# Mutating a nanobody against a DUF222 domain-containing protein

Target, a DUF222 domain-containing protein from an Actinomycetota bacterium (possibly a single domain of it): MNARAEPHVWTASDLSRHRTAILAEAEQGAALVRSTAGQLLTFTAASRVTDLEHAPRIARMLGHAVTLLDKSPSASDVGELAFATGWDPTRRRRFVSDLRDVALHALALRDTAALDAFLEASTPRSSQGVIDPQRVSQILGAGSSRRRVRRSTVG

Starting nanobody, numbered sequentially along the chain: EVQLVESGGGLVQPGGSLRLSCAASGFTVEDSMMSWVRQAPGKGLEWVSYIAREGDETNYADSVKGRFTISRDNSKNTLYLQMNSLRAEDTASYYCARFGFSIGGHPVWGQGTLVTVSS

This is the structural model for those sequences.
């Protein structure tokens, strides 16, 4: 039995006569419109398109993260992760492990807010160009994680 | 046998408070980066907060910053979300999640607990 919920495909002439219905469909997910040239077009929320763009960015970032694990990574080779090239190898490995997990979470949610917050919190204050007292406090909380180095060194 | 079980949802008036709990089994919450995620009716999943592993670093979505507090009790292997100054737009199913994926390639999260903020 074939799927019964085949999408309605609007015609180009429907854009003038059925504008409200087409927009309502687009807002609820997607509206399909066939152009006068016969091409199938999708009307959808701009945010949905932005969501589809997350995967390529994350894939490139994870590729750069692999390079960040080299013995002497170059800033020019790691794109937006350049701020981490000066860290010691242990810190770089921990960062890449956390980045992988947060990036996968972002893909599963189709929401990069956690990933963006993680990257912002990981970026040194001088690289941000603006002093953020809340971020300084969060960085000092990560400094409690530096005291947590005790756990990794005594393990 | 990794499981996350959320509890503490319910009906609350605007301006009210609620504390969500997430009991974890099959892994240690302290050793994991943990998050809260929510889904409003008819909307996509939205990240709310996370707490770093092996530390006290926390982060929040702008929409909840200053009102919500994530925490954990390592002795009870339990994650919490304290929600204060609740608003109608906080109405959602709230999910506890561990960052990373299970062996099957799926996120590790629970069944959710419903929070309804309504007069």
């Amino acid at each position: 039995m074939n799927a019964r919920a085949e999408p309605h495909v609007w015609t180009a002439s429907d854009l003038s006569r059925h504008r409200t219905a087409i927009l309502a469909e687009a807002e609820q997910g997607a509206a399909l419109v066939r152009s006068t040239a016969g091409q199938l077009l999708t009307f959808t929320a701009a945010s949905r398109v932005t969501d589809l763009e997350h995967a390529p960015r994350i894939a490139r970032m994870l590729g750069h993260a692999v390079t960040l694990l080299d013995k002497s990574p170059s800033a020019s080779d790691v794109g937006e992760l350049a701020f981490a090239t000066g860290w010691d190898p242990t810190r770089r490995r921990r960062f890449v492990s956390d980045l992988r997990d947060v990036a996968l979470h972002a893909l599963a949610l189709r929401d990069t807010a956690a990933l963006d917050a993680f990257l912002e919190a990981s970026t040194p204050r001088s690289s941000q160009g603006v002093i953020d007292p809340q971020r300084v406090s969060q960085i000092l909380g990560a400094g409690s994680s530096r005291r947590r180095v005790r756990r990794s060194t005594v393990g | 046998e990794v499981q996350l079980v959320e509890s503490g949802g319910g009906l609350v008036q605007p301006g009210g408070s609620l504390r969500l709990s997430c009991a974890a089994s099959g892994f240690t919450v302290e050793d994991s980066m943990m998050s809260w995620v929510r889904q409003a009716p008819g909307k996509g999943l939205e990240w709310v907060s996370y707490i770093a592993r092996e530390g006290d670093e926390t982060n929040y979505a702008d929409s909840v910053k200053g009102r919500f507090t994530i925490s954990r009790d390592n002795s009870k292997n339990t994650l919490y979300l304290q929600m204060n100054s609740l608003r109608a737009e906080d109405t959602a199913s709230y999910y506890c999640a561990r960052f990373g994926f299970s062996i099957g390639g799926h996120p590790v999260w629970g069944q959710g607990t419903l929070v309804t903020v309504s007069s």

Every structure was computed, and every reported effect rests on how a predicted interface was rated, not on a measurement.

## Step 1: E57N and F101Y

In the binder, E57 in CDR2 had no regular contact with the target, while F101 in CDR3 lay against target L104. The variant's predicted binding was stronger than the starting design's, and it became the parent sequence.

N57 also stayed clear of the target, and Y101 still met L104. The pose shifted: binder N59 gained a hydrogen bond to the backbone of target A117, and binder M33 left target F118. The new bond may have helped, but neither mutation could be credited alone.

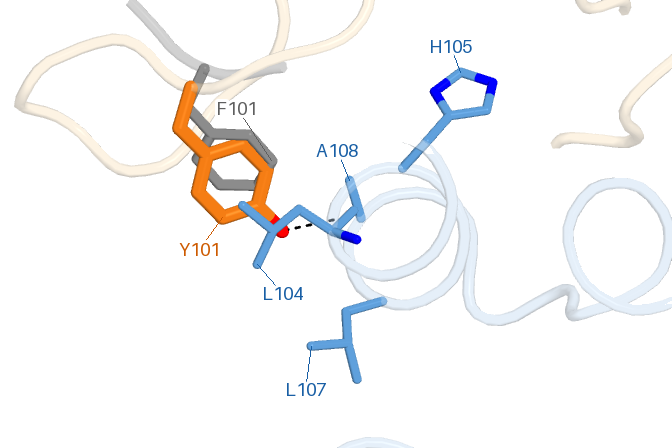
F101Y near target L104, H105, L107 and A108, with the old side chain gray, the new one orange and target residues blue. Here and below, any dashes link polar atoms that lie close in one sampled model; the text goes by what most predictions agree on, which may be fewer bonds.

## Step 2: R53Y and F99S

Binder R53 in CDR2 hydrogen-bonded to target S97 and formed a salt bridge with D98. In CDR3, F99 covered target D101, V102 and H105. Set against the parent sequence, the variant's predicted affinity came out far behind.

No reliable complex emerged. Losing a charge pair, a large nonpolar surface or both could have been responsible.

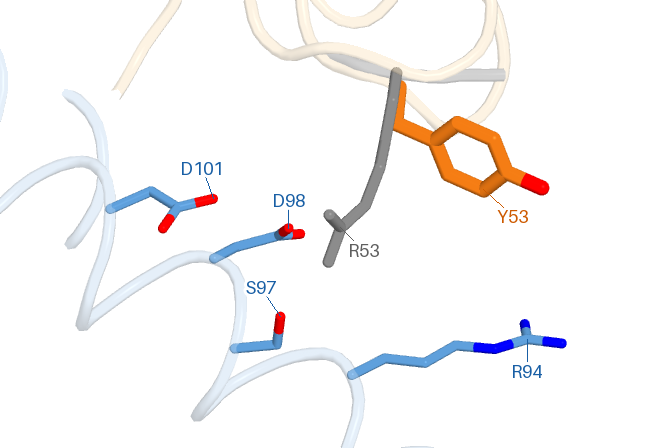
R53Y laid onto the parent pose, beside target R94, S97, D98 and D101.

## Step 3: Y50H

Binder Y50 in CDR2 rested against target F118. For Y50H, the predicted outcome was a large loss of affinity.

The variant could not be placed with confidence. This single mutation showed the position to be sensitive, probably because histidine's smaller, more polar ring made a poorer partner for phenylalanine.

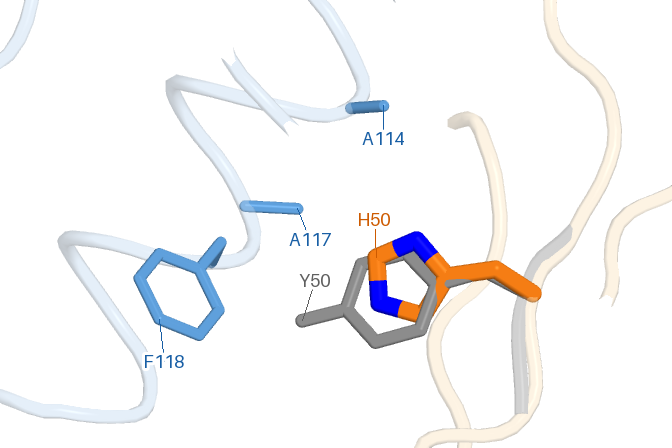
Y50H laid onto the parent pose, beside target A114, A117 and F118.

## Step 4: Y50L and G100L

Binder Y50 contacted target F118, and G100 in CDR3 only grazed target D101. Modelled binding of the double mutant was much weaker than that of the parent sequence.

Its pose was uncertain. Leucine kept position 50 nonpolar but lacked the flat ring, and a side chain at position 100 may have crowded the loop.

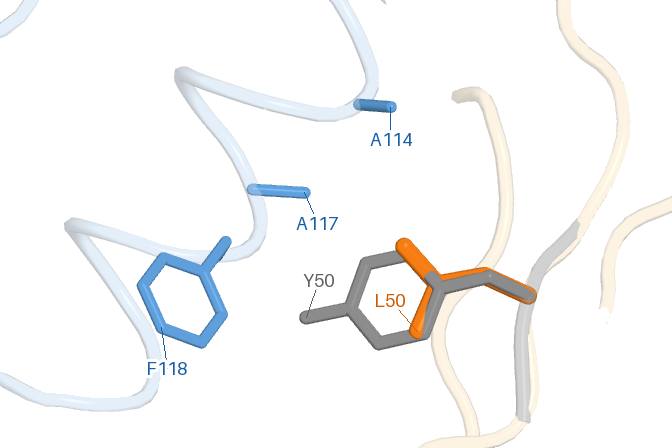
Y50L superimposed on the parent pose, with target A114, A117 and F118.

## Step 5: F99I

Binder F99 lay across target D101, V102 and H105. The computed affinity of F99I came out ahead, and this variant became the parent sequence.

I99 kept only the H105 contact, while binder S35 now also nestled against that histidine. A smaller hydrophobic side chain may have let H105 settle more closely into the binder.

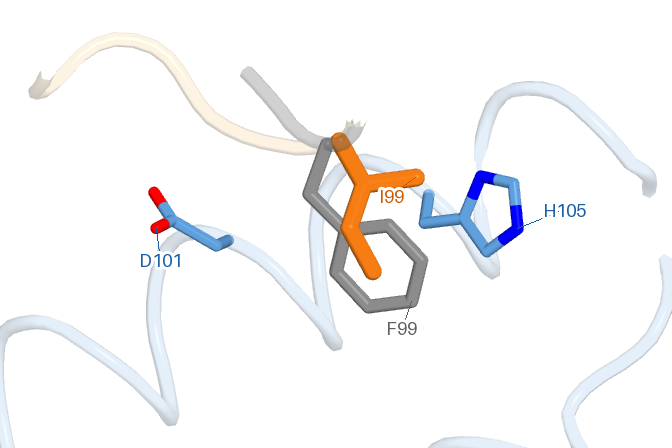
F99I near target D101 and H105, with the old binder laid onto the new pose.

## Step 6: S35D and G100A

Binder S35 in CDR1 sat against target H105 and hydrogen-bonded to it, while binder G100 brushed target D101. The prediction for this pair was a steep drop in affinity.

There was no dependable pose to inspect. Aspartate may have put a charge where it was costly to bury, or alanine may have restricted a backbone shape available to glycine.

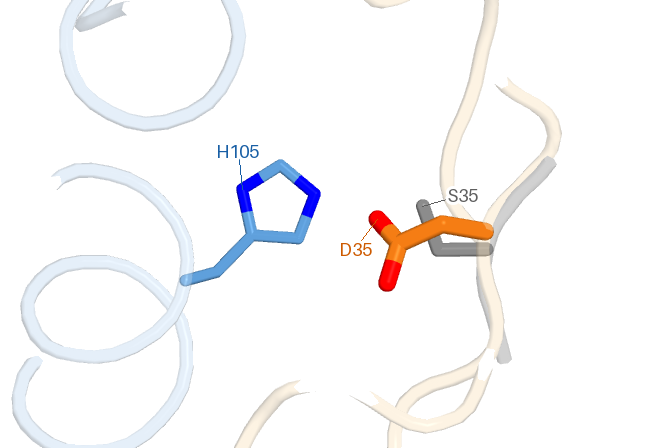
S35D beside target H105.

## Step 7: A97I and I99T

In the binder's CDR3, A97 lightly touched target H105, and I99 pressed against the same residue. The variant was predicted to bind far more weakly than the parent sequence.

Its placement was unresolved. Extra bulk at position 97 or a hydroxyl at position 99 could have spoiled the fit around the histidine.

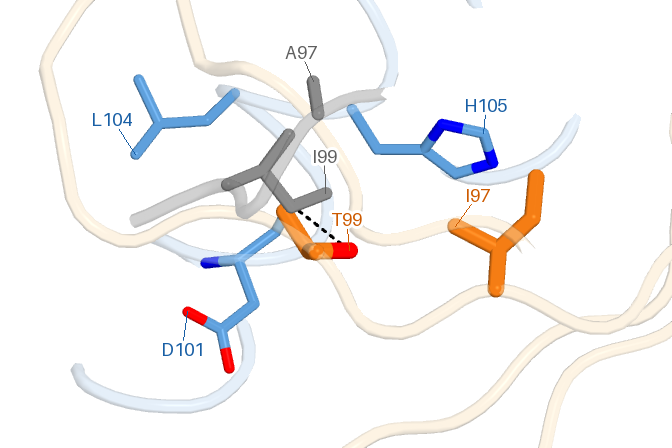
I99T and A97I near target D101, L104 and H105.

## Step 8: Y50R and G100I

Binder Y50 leaned on target F118, and binder G100 made marginal contact with target D101. In predicted affinity, the variant fell far behind the parent sequence.

No convincing arrangement was found. Charged arginine probably suited the nonpolar patch around F118 poorly, though isoleucine in the loop may also have contributed.

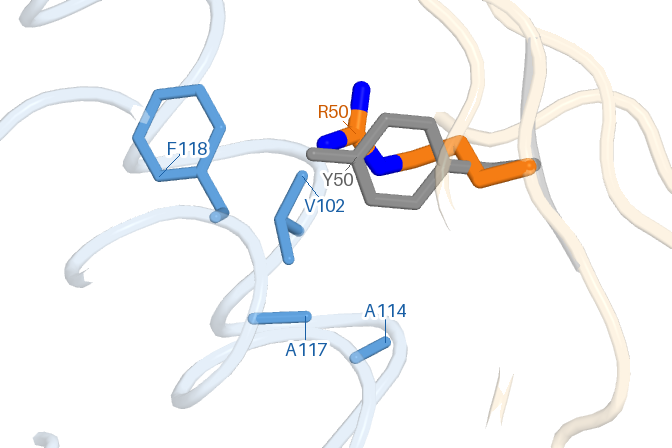
Y50R laid onto the parent pose, among target V102, A114, A117 and F118.

## Step 9: S35T, Y101T and S102F

Binder S35 touched and hydrogen-bonded to target H105. Binder Y101 lay against target L104 and bonded through its backbone to D101, while its neighbor S102 had no lasting contact. The expected outcome was a large loss of affinity.

In a shifted pose, T35 scarcely reached H105, T101 lost contact, and F102 met L104 and H105. Binder N59 lost its bond to target A117. Binder E54 gained a salt bridge with target R94, and binder I99 reached target D101 and V102, but these additions apparently could not replace the lost hydrogen bonds and tyrosine packing.

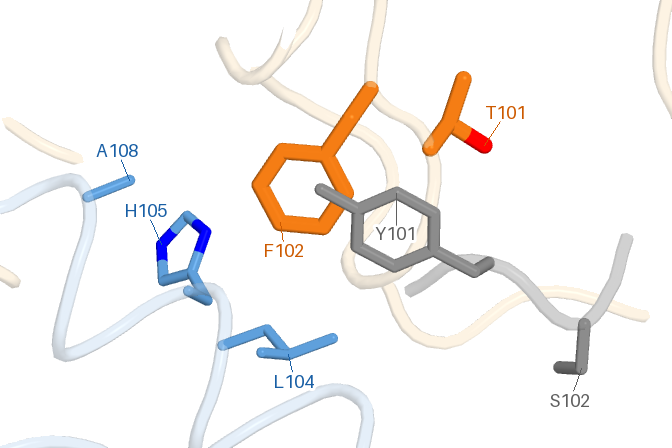
S102F and Y101T near target L104, H105 and A108, with the old binder laid onto the new pose.

## Step 10: A52G, I99P and Y101F

Binder A52 in CDR2 had no consistent target contact. Binder I99 met target H105, and binder Y101 engaged target D101 and L104. Computed binding was much weaker than the parent's.

G52 remained out of contact and P99 still met H105, but F101 only skimmed target R100 and L104, without the bond to D101. Binder W47 also lost its backbone hydrogen bond to target D111. Proline may have distorted CDR3, although its effect was not isolated.

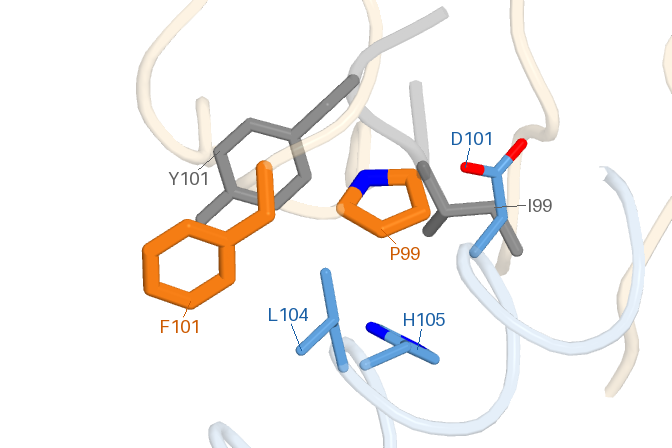
Y101F and I99P near target D101, L104 and H105.

## Step 11: N59D and A97T

Binder N59 touched target A117 and hydrogen-bonded to its backbone, while binder A97 just reached target H105. Against the parent sequence, modelled affinity came out far lower.

The pose was too uncertain to interpret. Aspartate lacks asparagine's side-chain hydrogen-bond donor, which may have mattered at A117, and threonine may have crowded H105.

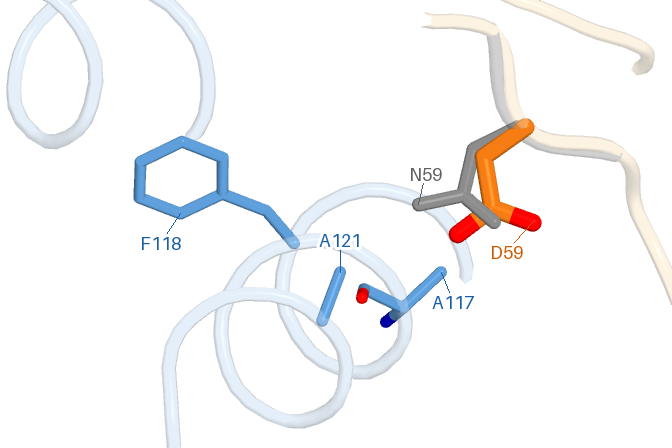
N59D laid onto the parent pose, beside target A117, F118 and A121.

## Step 12: S32Y, R53S and I99L

Binder S32 in CDR1 had no stable target contact. Binder R53 now formed salt bridges with target D98 and D101, and binder I99 met target H105. The predicted outcome was a gain of affinity, and all three mutations entered the parent sequence.

Y32 made no regular contact, S53 only brushed target R94 and D98, and L99 touched both D101 and H105. Binder Y50 reached target V102, and binder S102 settled against target S97 with a hydrogen bond. The broader fit may have outweighed the lost salt bridges, with no single mutation clearly responsible.

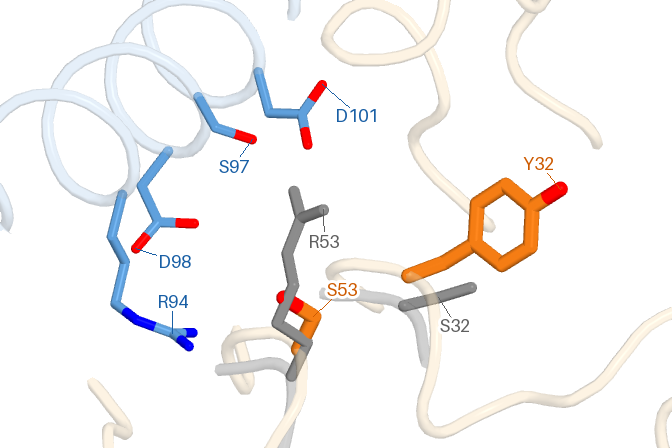
R53S and S32Y, shown with target R94, S97, D98 and D101.

## Step 13: Y50R, L99D and G100P

Binder Y50 contacted target V102 and F118. Binder L99 met target D101 and H105, and binder G100 grazed D101. Predicted binding was far weaker than that of the parent sequence.

No trustworthy complex resulted. Two packing residues had become charged, with D99 possibly repelled by target D101, and proline could have strained the loop.

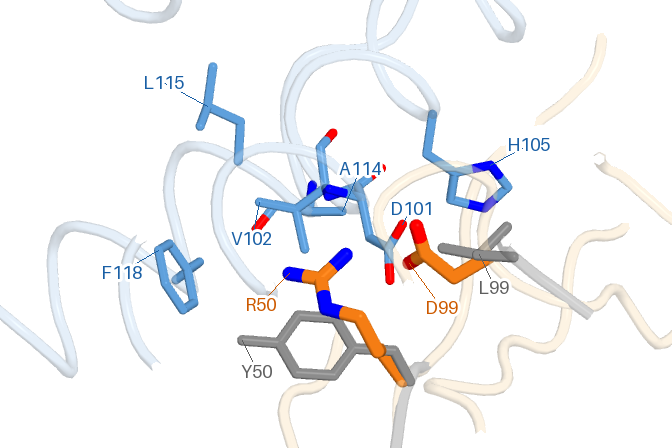
Y50R and L99D laid onto the parent pose, with target D101, V102, H105, A114, L115 and F118.

## Step 14: S35E

Binder S35 held target H105 through both packing and a hydrogen bond. The predicted affinity of S35E came out behind the parent's.

E35 kept the bond but not the packing. Binder V37, W47 and Y50 lost their respective links to target L109, D111 and V102, while binder M33, Y50 and S53 gained links to target F118, A117 and D98. The longer, charged side chain probably disturbed how the framework sat on the target.

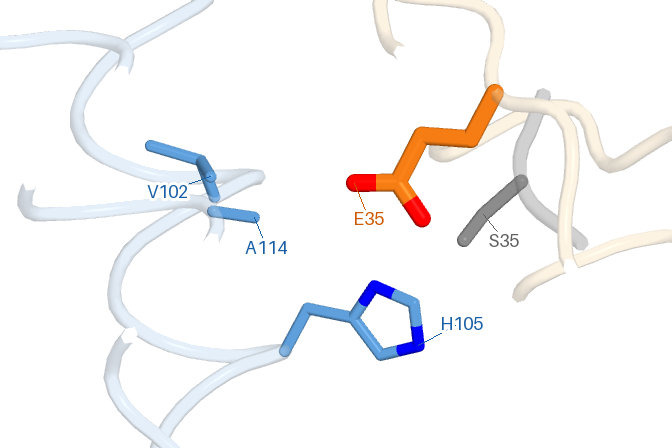
S35E near target V102, H105 and A114.

## Step 15: Y50F and G100F

Binder Y50 lay against target V102 and F118, and binder G100 lightly touched target D101. For this variant, the computed outcome was a large loss of affinity.

The pose moved, leaving F50 on target A117 and F118 and F100 hardly touching D101. Binder M33 gained contact with F118 and binder S53 bonded to target D98, but binder S35 and V37 lost target H105 and L109, respectively. Either the missing hydroxyl or the added loop bulk may have displaced the binder.

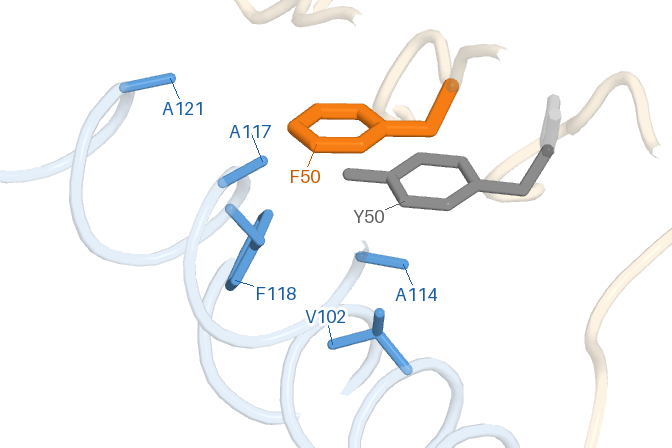
Y50F among target V102, A114, A117, F118 and A121.

## Step 16: S35D and L99F

Binder S35 and L99 both contacted target H105, and L99 also met target D101. The variant's expected binding was much weaker than the parent's.

Its position on the target was unclear. Since F99 had allowed a defined interface in earlier parents, aspartate at position 35 seemed the likelier cause, though it was never tested alone.

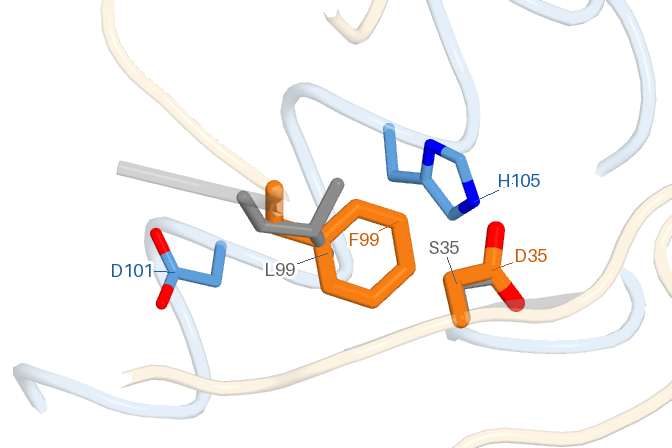
L99F and S35D laid onto the parent pose, beside target D101 and H105.

## Step 17: Y50H, S53E and E54Q

Binder Y50 met target V102 and F118, binder S53 skimmed target R94 and D98, and binder E54 formed a salt bridge with R94. Predicted affinity came out far behind that of the parent sequence.

No reliable pose was obtained. Y50H had already been damaging alone in step 3 and may have sufficed here. Placing an acid near D98 and neutralizing the partner of R94 could have added to the cost.

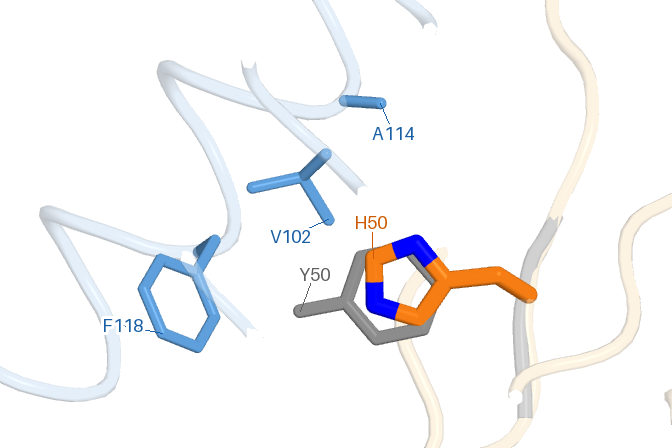
Y50H laid onto the parent pose, with target V102, A114 and F118.

## The resulting design

The best design was the step 12 variant, carrying S32Y, R53S, E57N, F99L and F101Y. Its predicted binding was far stronger than the starting nanobody's, and its interface was modelled with confidence.

Final sequence: EVQLVESGGGLVQPGGSLRLSCAASGFTVEDYMMSWVRQAPGKGLEWVSYIASEGDNTNYADSVKGRFTISRDNSKNTLYLQMNSLRAEDTASYYCARLGYSIGGHPVWGQGTLVTVSS

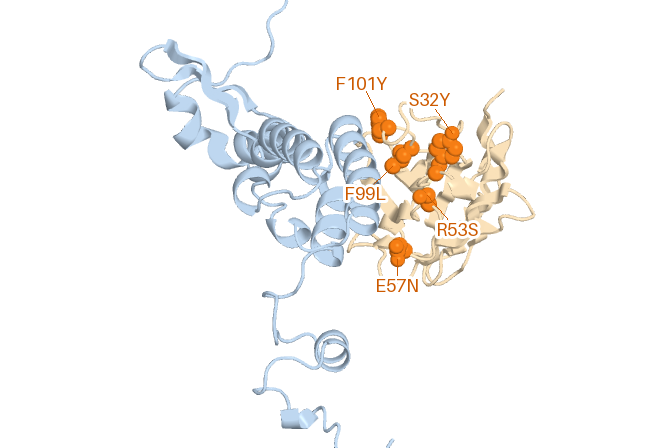
The whole final complex, with the target pale blue, the binder pale orange and side chains that differ from the start as orange spheres.

## What this target wants from a binder

The predictions favored a close fit around target H105, within a mostly helical site. On the binder, that meant a small, neutral hydrogen-bonding serine at position 35 and an aliphatic leucine or isoleucine at 99. Tyrosine was preferred at 50, against target V102 and F118, and was retained at 101, against target L104.

Polar contacts surrounded this core: binder E54 paired with target R94, binder N59 bonded to the backbone of target A117, and binder Y101 and S102 together bonded to target S97, R100 and D101. Framework residues V37, L45 and W109 covered target L109, binder W47 engaged target D111, A113, A114 and A117, and binder M33 met target D98, D101 and V102. These five hydrophobic binder residues were never mutated, so alternatives remained untested.

The predictions most directly disfavored histidine at binder position 50 and glutamate at 35. Other replacements at those positions, polar residues or proline at 99, larger residues at 97 and every substitute tried for G100 also appeared only in weaker designs, but always alongside other mutations. The salt bridges of binder R53 were dispensable in one combination, whereas every variant whose modelled pose loosened the contact between position 35 and target H105 was predicted to bind less well.